A protein surface that mixes oily side chains with charged ones poses a double problem: a binder has to cover the greasy parts while giving nearby polar groups suitable partners. This site on NsrR, a helix-turn-helix transcriptional regulator from Bacillaceae, is such a surface, built mostly from helices.

Target sequence: MQLTIFTDTSLRTLMYLGIKENEIITLNEISTVYDVSINHLKKIAWELNKSGYIDSVNGRNGGYKLAQSPEYIQIGNIIRKYENLELVTCMKKDGFCALEPACKLKRALQEALDAYLNVLDQYTLSDLLTNQDELVEALFSDYKMKAIQH

Starting binder, 77 residues: GLIDLSRSMIERLEELFADKSYPLSLRTKFFVARRAAQRALRALENGDADDDELAELLANMFSFYGEAMSAAEAARQ

Modelled complex:
């Protein structure tokens, strides 16, 4: 099971803005940090802004910053908002399973999903940023660059 | 040449980043500038980037490096 590139990059963008606190950050800077396309980041910024997680600041020195304190940004809510949580066809709104209502597989997968989200609901963005010095060191390390680019 | 300049920028930014007396927000500027210089250096060494791609990478390198140096100078006041 793997988060989409959209959700992963959205979470990384929020973490970077949290490290920068109230500074206004351009998409070019975020693109440089994570080596991701500006066009992809425009889509992410639009969705994050629409969702109320970041504010757009207009003008020559414009960019983005967090719209909420990191302690109010719940990680589980980001996952629910951006991820498709229909793990199998019969969990879809219009999905079919010939074994319903007796299907133990659907029930087991729903329990696993609930447990997964329950764990994520215990985390805010602030909880992910408690080791900011270590995060900055990791971003600076060539080791992390090599691992991502392989 | 540009290759030597890029390497010199990277070395300088690594020295600045190692100095933990700088605030975290400033140390991230050193990181961003080094990332931009590394991208430009790779393009220069590989020689495969077209002229527009290389110009953009060099522009980013100079812009972020200038920001980092100005911020470092202000912090020494």
């Amino acid at each position: 099971m793997q988060l989409t590139i959209f959700t992963d990059t959205s979470l990384r963008t929020l973490m970077y803005l949290g490290i920068k606190e109230n500074e206004i950050i351009t998409l070019n800077e975020i693109s440089t940090v994570y080596d991701v396309s500006i066009n992809h980041l425009k889509k992410i910024a639009w969705e994050l802004n629409k969702s109320g997680y970041i504010d757009s600041v207009n003008g020559r020195n414009g960019g983005y910053k967090l719209a909420q304190s990191p302690e109010y940004i719940q990680i589980g809510n980001i996952i629910r908002k951006y991820e498709n949580l229909e793990l199998v066809t019969c969990m879809k709104k219009d999905g079919f399973c010939a074994l319903e209502p007796a299907c133990k597989l659907k029930r087991a997968l729903q329990e696993a999903l609930d447990a997964y989200l329950n764990v994520l609901d215990q985390y805010t963005l602030s909880d992910l940023l408690t080791n900011q010095d270590e995060l900055v060191e990791a971003l600076f390390s060539d080791y992390k660059m090599k691992a991502i680019q392989h | 040449g540009l290759i030597d300049l890029s390497r010199s920028m990277i070395e300088r930014l690594e020295e600045l980043f190692a100095d933990k007396s700088y605030p975290l927000s400033l140390r991230t500027k050193f990181f961003v500038a080094r990332r931009a210089a590394q991208r430009a250096l790779r393009a220069l060494e590989n020689g495969d980037a077209d002229d527009d791609e290389l110009a953009e990478l060099l522009a980013n390198m100079f812009s972020f490096y200038g920001e980092a140096m100005s911020a470092a100078e202000a912090a020494r006041q």

The binder approached mainly through its second helix, with the first and third helping at either side. It met the target's hydrophobic V33, V136, L139 and F140, along with polar N28 and T32 and acidic E29, D35 and E137. A script chose the changes, and each variant was built on, and compared with, the best design so far, called the baseline. All structures and binding outcomes here were computed, not measured.

F17L+F64W presumably left the binder on par with the baseline. On the first helix, leucine kept the contact with the target's F140 but no longer reached V136 or E137. On the third, tryptophan stayed against the target's E29 and hydrogen-bonded to N28, while letting go of T32. Gains and losses may have balanced, and neither change was kept.

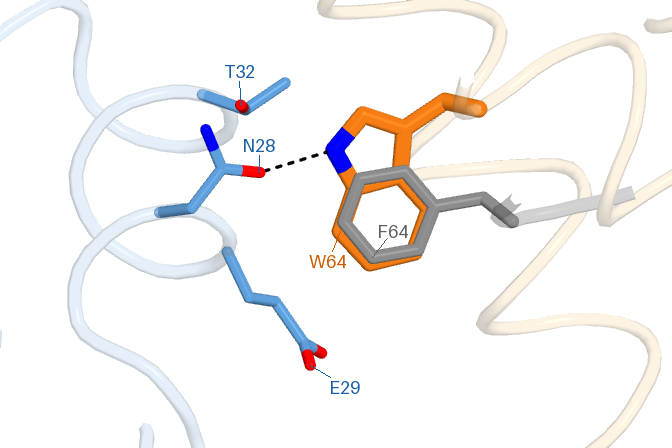
F64W beside the target's N28, E29 and T32, with the old side chain gray, the new one orange and target residues blue. These views use one predicted model apiece and draw its polar contacts as dashes; the text goes by what most predictions agree on, which may be fewer bonds.

Predicted binding with K20R+F64L worsened sharply. The binder's K20, in a loop, had formed a salt bridge with the target's E137, and F64 had rested on N28, E29 and T32. The variant could not be placed reliably. Since arginine preserves the charge, losing the aromatic ring is a tempting explanation, but the changes were not separated.

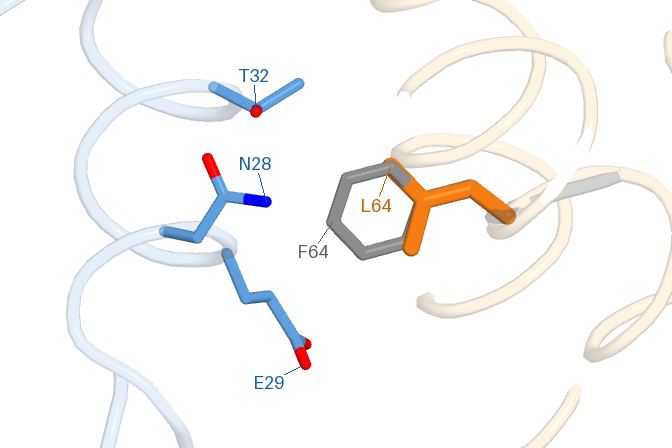
F64L laid onto the earlier design's pose, near the target's N28, E29 and T32.

With R27V+R39Q, the modelled binder appeared to hold the target about as tightly. Both second-helix arginines gave up salt bridges, to the target's E137 and D35 respectively. Valine only grazed V136, while glutamine lay against the target's T32 and hydrogen-bonded to its backbone. Those charge pairs seemed dispensable in this combination, but the baseline stayed.

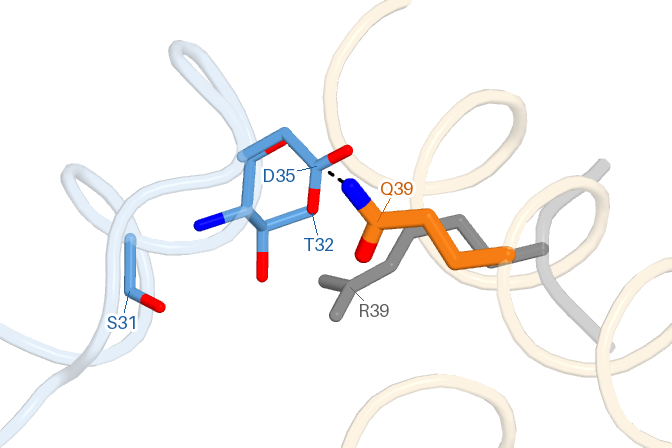
R39Q with the target's S31, T32 and D35.

F31W+R39N made for a predicted binder inferior to the baseline. The binder's F31 had sat against the target's V33, L139 and F140, and no dependable arrangement emerged for the variant. Tryptophan may have been too bulky there, though the shorter, uncharged asparagine at 39 could also have contributed.

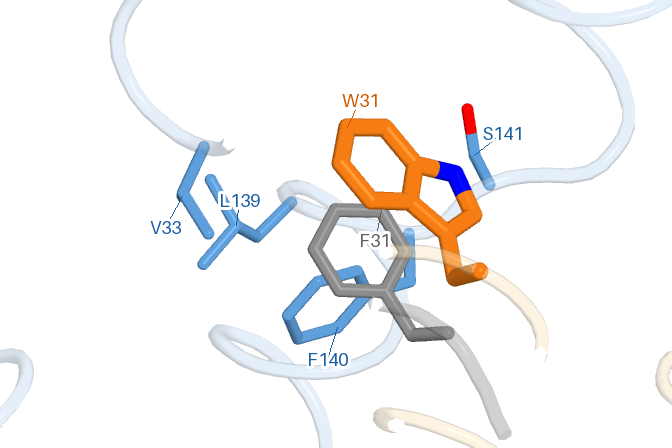
F31W among the target's V33, L139, F140 and S141.

Computed binding held with E67R. This third-helix position made no lasting contact with the target under either charge, which probably explains why the reversal mattered so little.

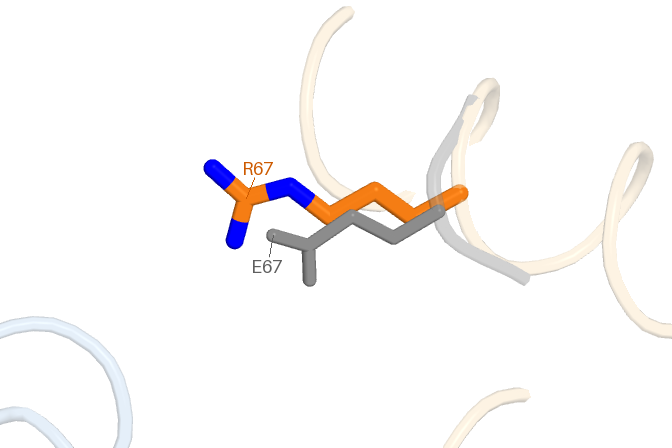
E67R, with no target residue close enough to draw.

With R35K+R39A, the binder was expected to bind less tightly. Its R35 had lain against the target's T32 and donated hydrogen bonds to the backbone of V33 and L139, while R39 paired with D35. Altering both anchors left the complex uncertain, so the loss could not be assigned to either.

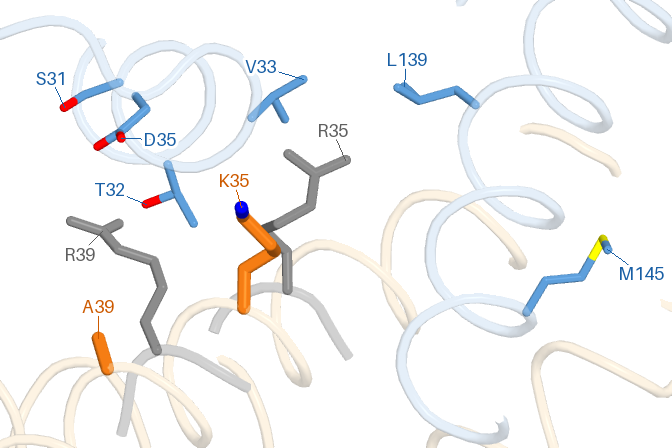
R35K+R39A near the target's S31, T32, V33, D35, L139 and M145.

F17W+A36I also came out inferior to the baseline in the prediction. The binder's F17 had covered the target's V136, E137 and F140, whereas A36 just brushed T32. Both replacements added bulk, so crowding is plausible, but there was no trustworthy structure to confirm it.

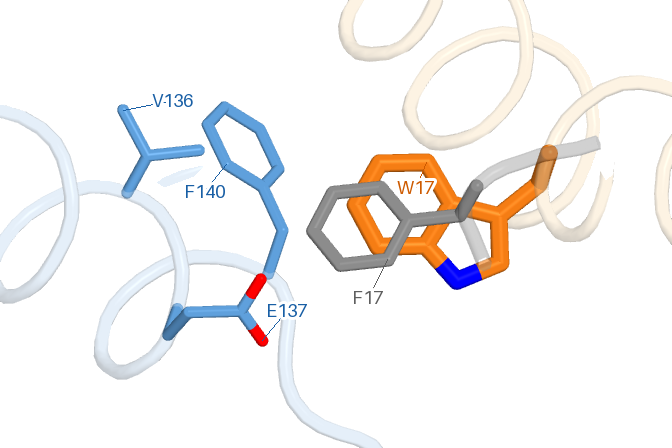
F17W by the target's V136, E137 and F140.

Predicted binding with F31G improved greatly. Removing the ring gave up its packing on the target's V33 and L139, and glycine hardly reached F140. However, the binder's T28 and V32 now settled against F140, while its E14 and R34 stopped packing there. Glycine usually destabilizes a helix, but here the vacated space apparently let the neighbors fit better. F31G entered the baseline.

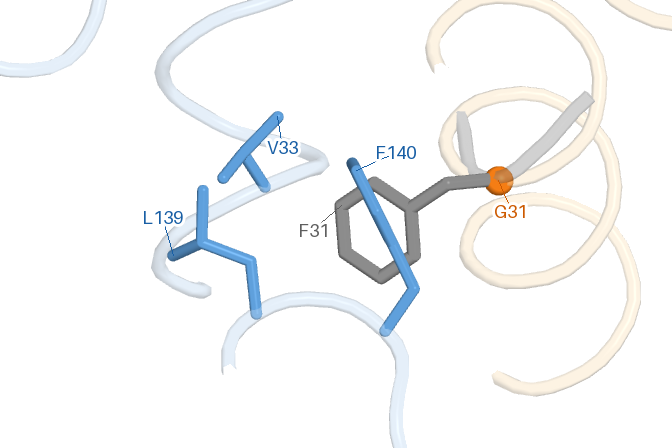
F31G facing the target's V33, L139 and F140.

With R35E+R39L, the modelled binder appeared to bind less tightly. Glutamate touched the target's F140 and found a salt bridge with K144, but it cannot donate the hydrogen bonds that arginine had made to the V33 and L139 backbone. Leucine lost the bonds to the target's T32 and D35. The new charge pair seemingly failed to repay those losses.

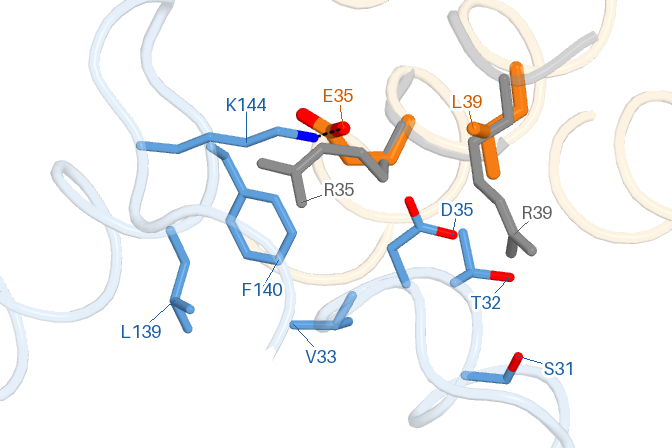
R35E+R39L with the target's T32, V33, D35, L139, F140 and K144.

F17T+S25A yielded a predicted binder far inferior to the baseline. Threonine lost all of the phenylalanine's contacts with the target's V136, E137 and F140, and the binder's T28 came away from the target's K20 and V136. The binder's S25 had only skimmed the surface, so position 17 was the likelier, though unproven, cause.

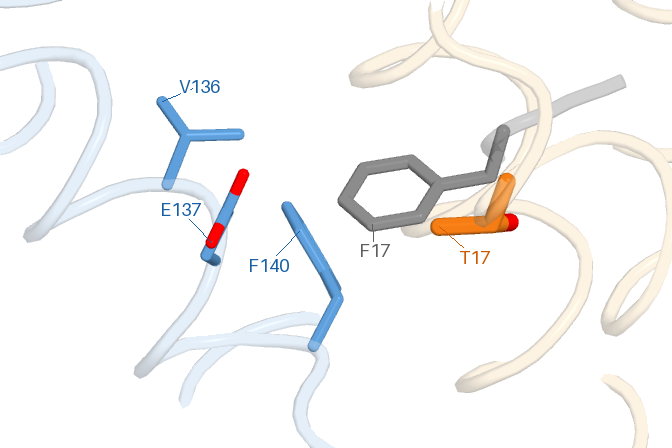
F17T opposite the target's V136, E137 and F140.

Computed binding held with T28L+A49D. Leucine kept threonine's packing on the target's V136 and F140 but dropped its hydrogen bond to the target's K20, perhaps an even trade for a greasier side chain. The binder's loop position 49 stayed clear of the interface. The pair was not adopted.

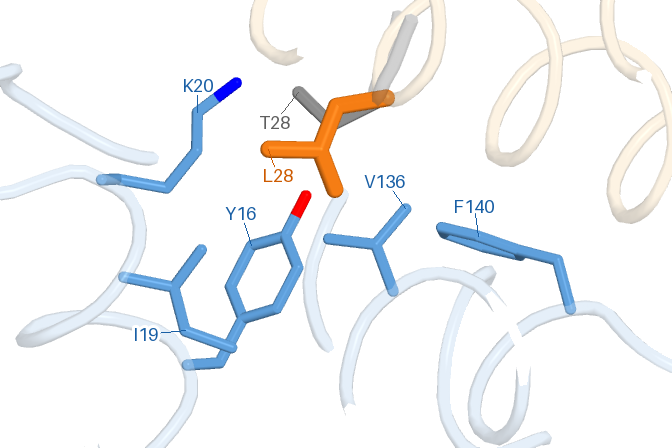
T28L near the target's Y16, I19, K20, V136 and F140.

With N46E, the binder was expected to bind about as tightly. Neither side chain, at the far end of the second helix, engaged the target consistently, so the added charge had no evident partner.

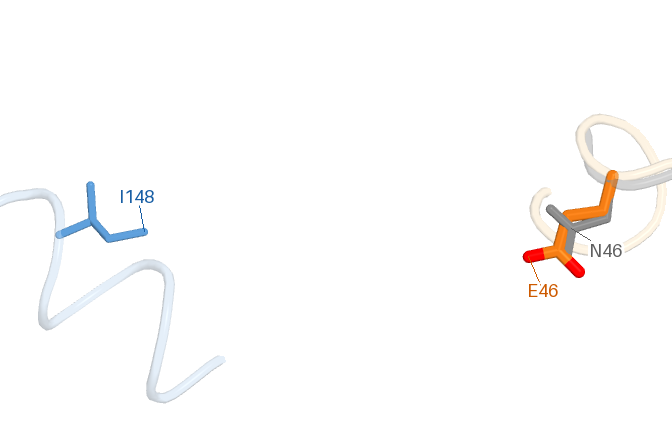
N46E and the target's I148.

F64V presumably made the binder inferior to the baseline. Phenylalanine had packed against the target's N28 and E29, and valine made no sustained contact. Its short, branched side chain probably could not span the gap.

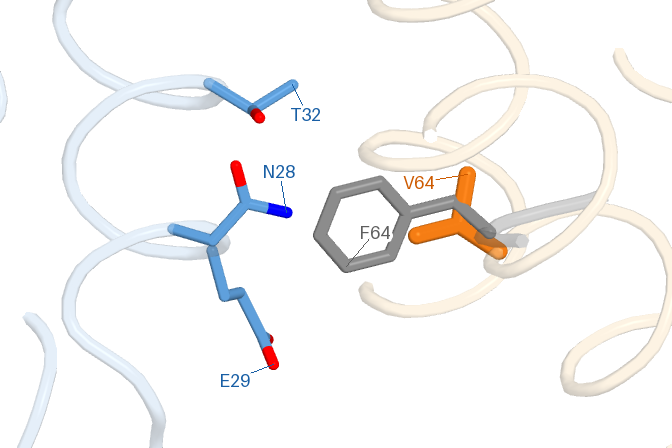
F64V across from the target's N28, E29 and T32.

Predicted binding improved with T28M. Methionine gave up the hydrogen bond to the target's K20 but packed against that residue, kept V136 and F140, and extended to Y16 and I19. Leucine had not gained those contacts, suggesting that a long, flexible, unbranched chain mattered more than greasiness alone. T28M joined F31G in the baseline.

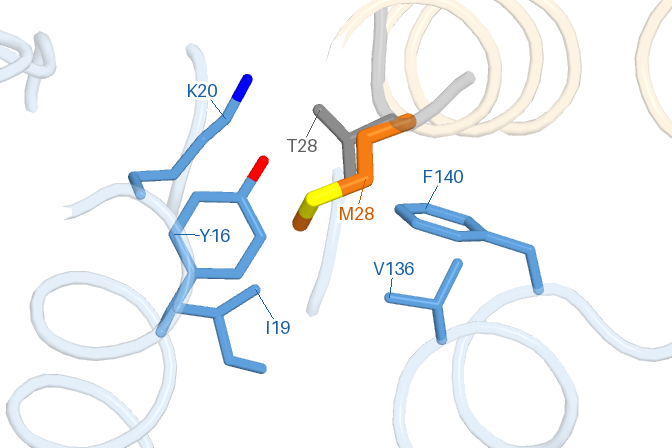
T28M with the target's Y16, I19, K20, V136 and F140.

With F64E, the modelled binder appeared to bind less tightly. The ring's packing on the target's N28, E29 and T32 disappeared, and glutamate established nothing in its place. Repulsion from E29 may have contributed, but neutral valine had also lost ground, pointing to the missing ring as the shared problem.

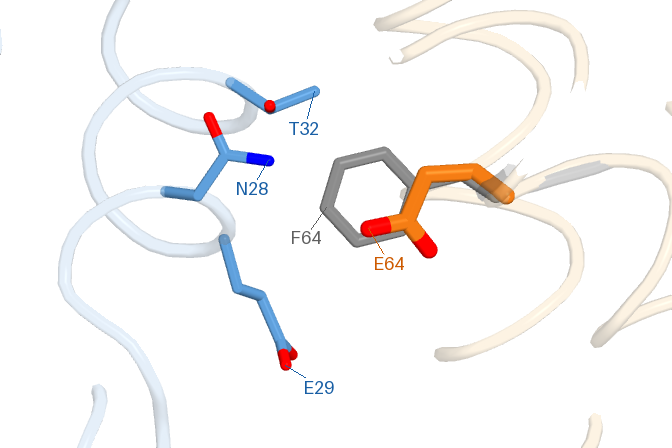
F64E near the target's N28, E29 and T32.

R35K+N60S produced a predicted binder superior to the baseline. Lysine kept the hydrogen bond to the target's L139 backbone and traded the other contacts for packing on V33, F140 and M145. On the third helix, serine preserved asparagine's hydrogen bond to the target's N28. Both changes were kept, and neither can take sole credit. R35K had fared worse earlier, but that was alongside R39A and before F31G and T28M, so its surroundings may matter.

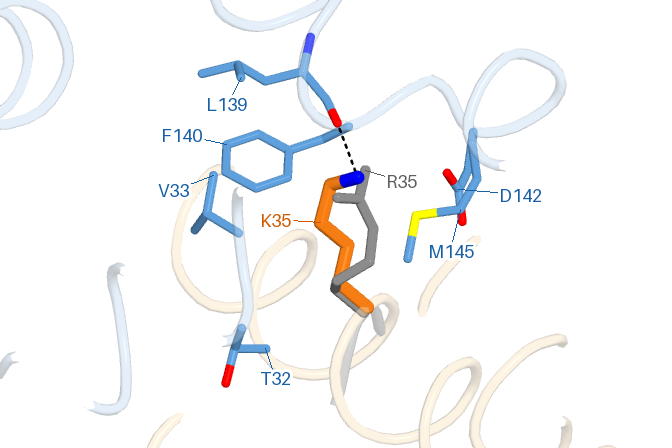
R35K among the target's T32, V33, L139, F140, D142 and M145.

Computed binding held with S25D. The binder's serine had only glanced the target's E23, and aspartate formed no regular contact, so there seemed little to lose. The baseline was unchanged.

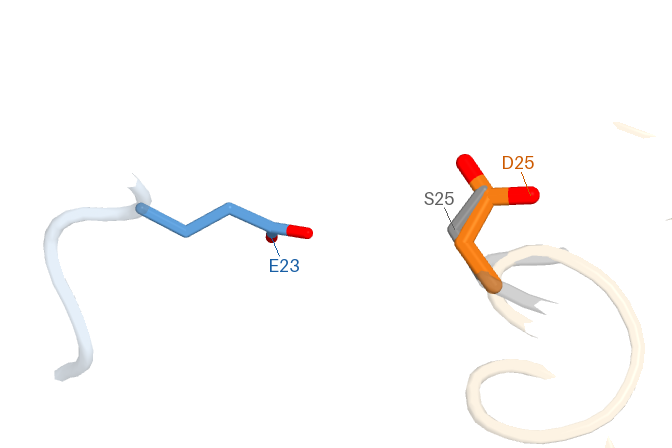
S25D and the target's E23.

With S60L, the binder was expected to bind about as tightly. Leucine replaced the hydrogen bond to the target's N28 with packing on the same residue, suggesting that either kind of contact would serve. Serine stayed.

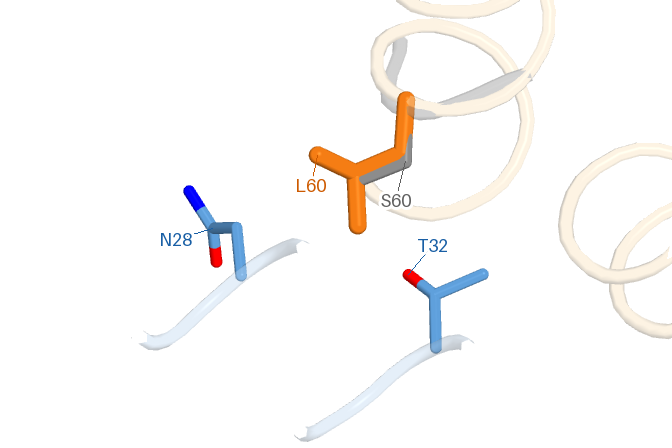
S60L beside the target's N28 and T32.

The best design overall carried T28M+F31G+R35K+N60S. It was predicted to bind far better than the starting binder, with a confidently modelled interface.

Final binder: GLIDLSRSMIERLEELFADKSYPLSLRMKFGVARKAAQRALRALENGDADDDELAELLASMFSFYGEAMSAAEAARQ

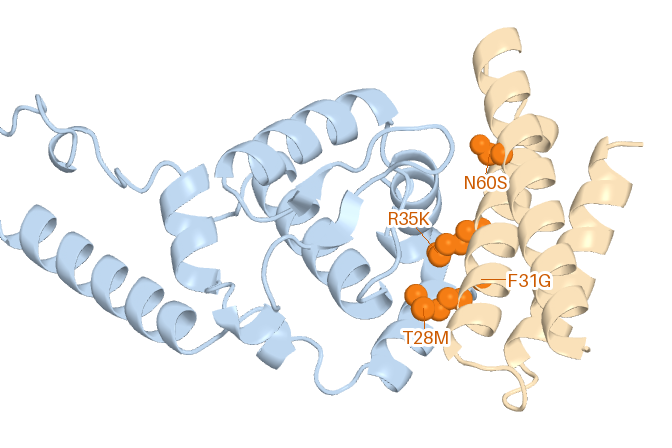
The whole final complex, with the target pale blue, the binder pale orange and side chains that differ from the start as orange spheres.

What the predictions favored was a close fit around the target's V136 and F140. On the binder, that meant glycine at 31 to leave room, and methionine at 28 to reach on toward the target's Y16 and I19. Position 17 appeared to suit phenylalanine or leucine, while position 64 favored an aromatic ring against the target's N28 and E29.

Around that core, the predictions favored a positively charged hydrogen-bond donor at binder position 35, aimed at the target's L139 backbone, and a long polar side chain at 39, near the target's T32 and D35. In the final model, the binder's K20 and R27 also paired with the target's E137, R34 with D142, and R42 with D35. Binder position 60 accepted polar or greasy side chains, and 25, 46, 49 and 67 offered little leverage.

The clearest things to avoid were a bulky ring at 31 and a small or acidic residue at 64. Threonine or tryptophan at 17, glutamate at 35, and alanine, asparagine or leucine at 39 also appeared only in variants with weaker predicted binding, though always alongside a second change.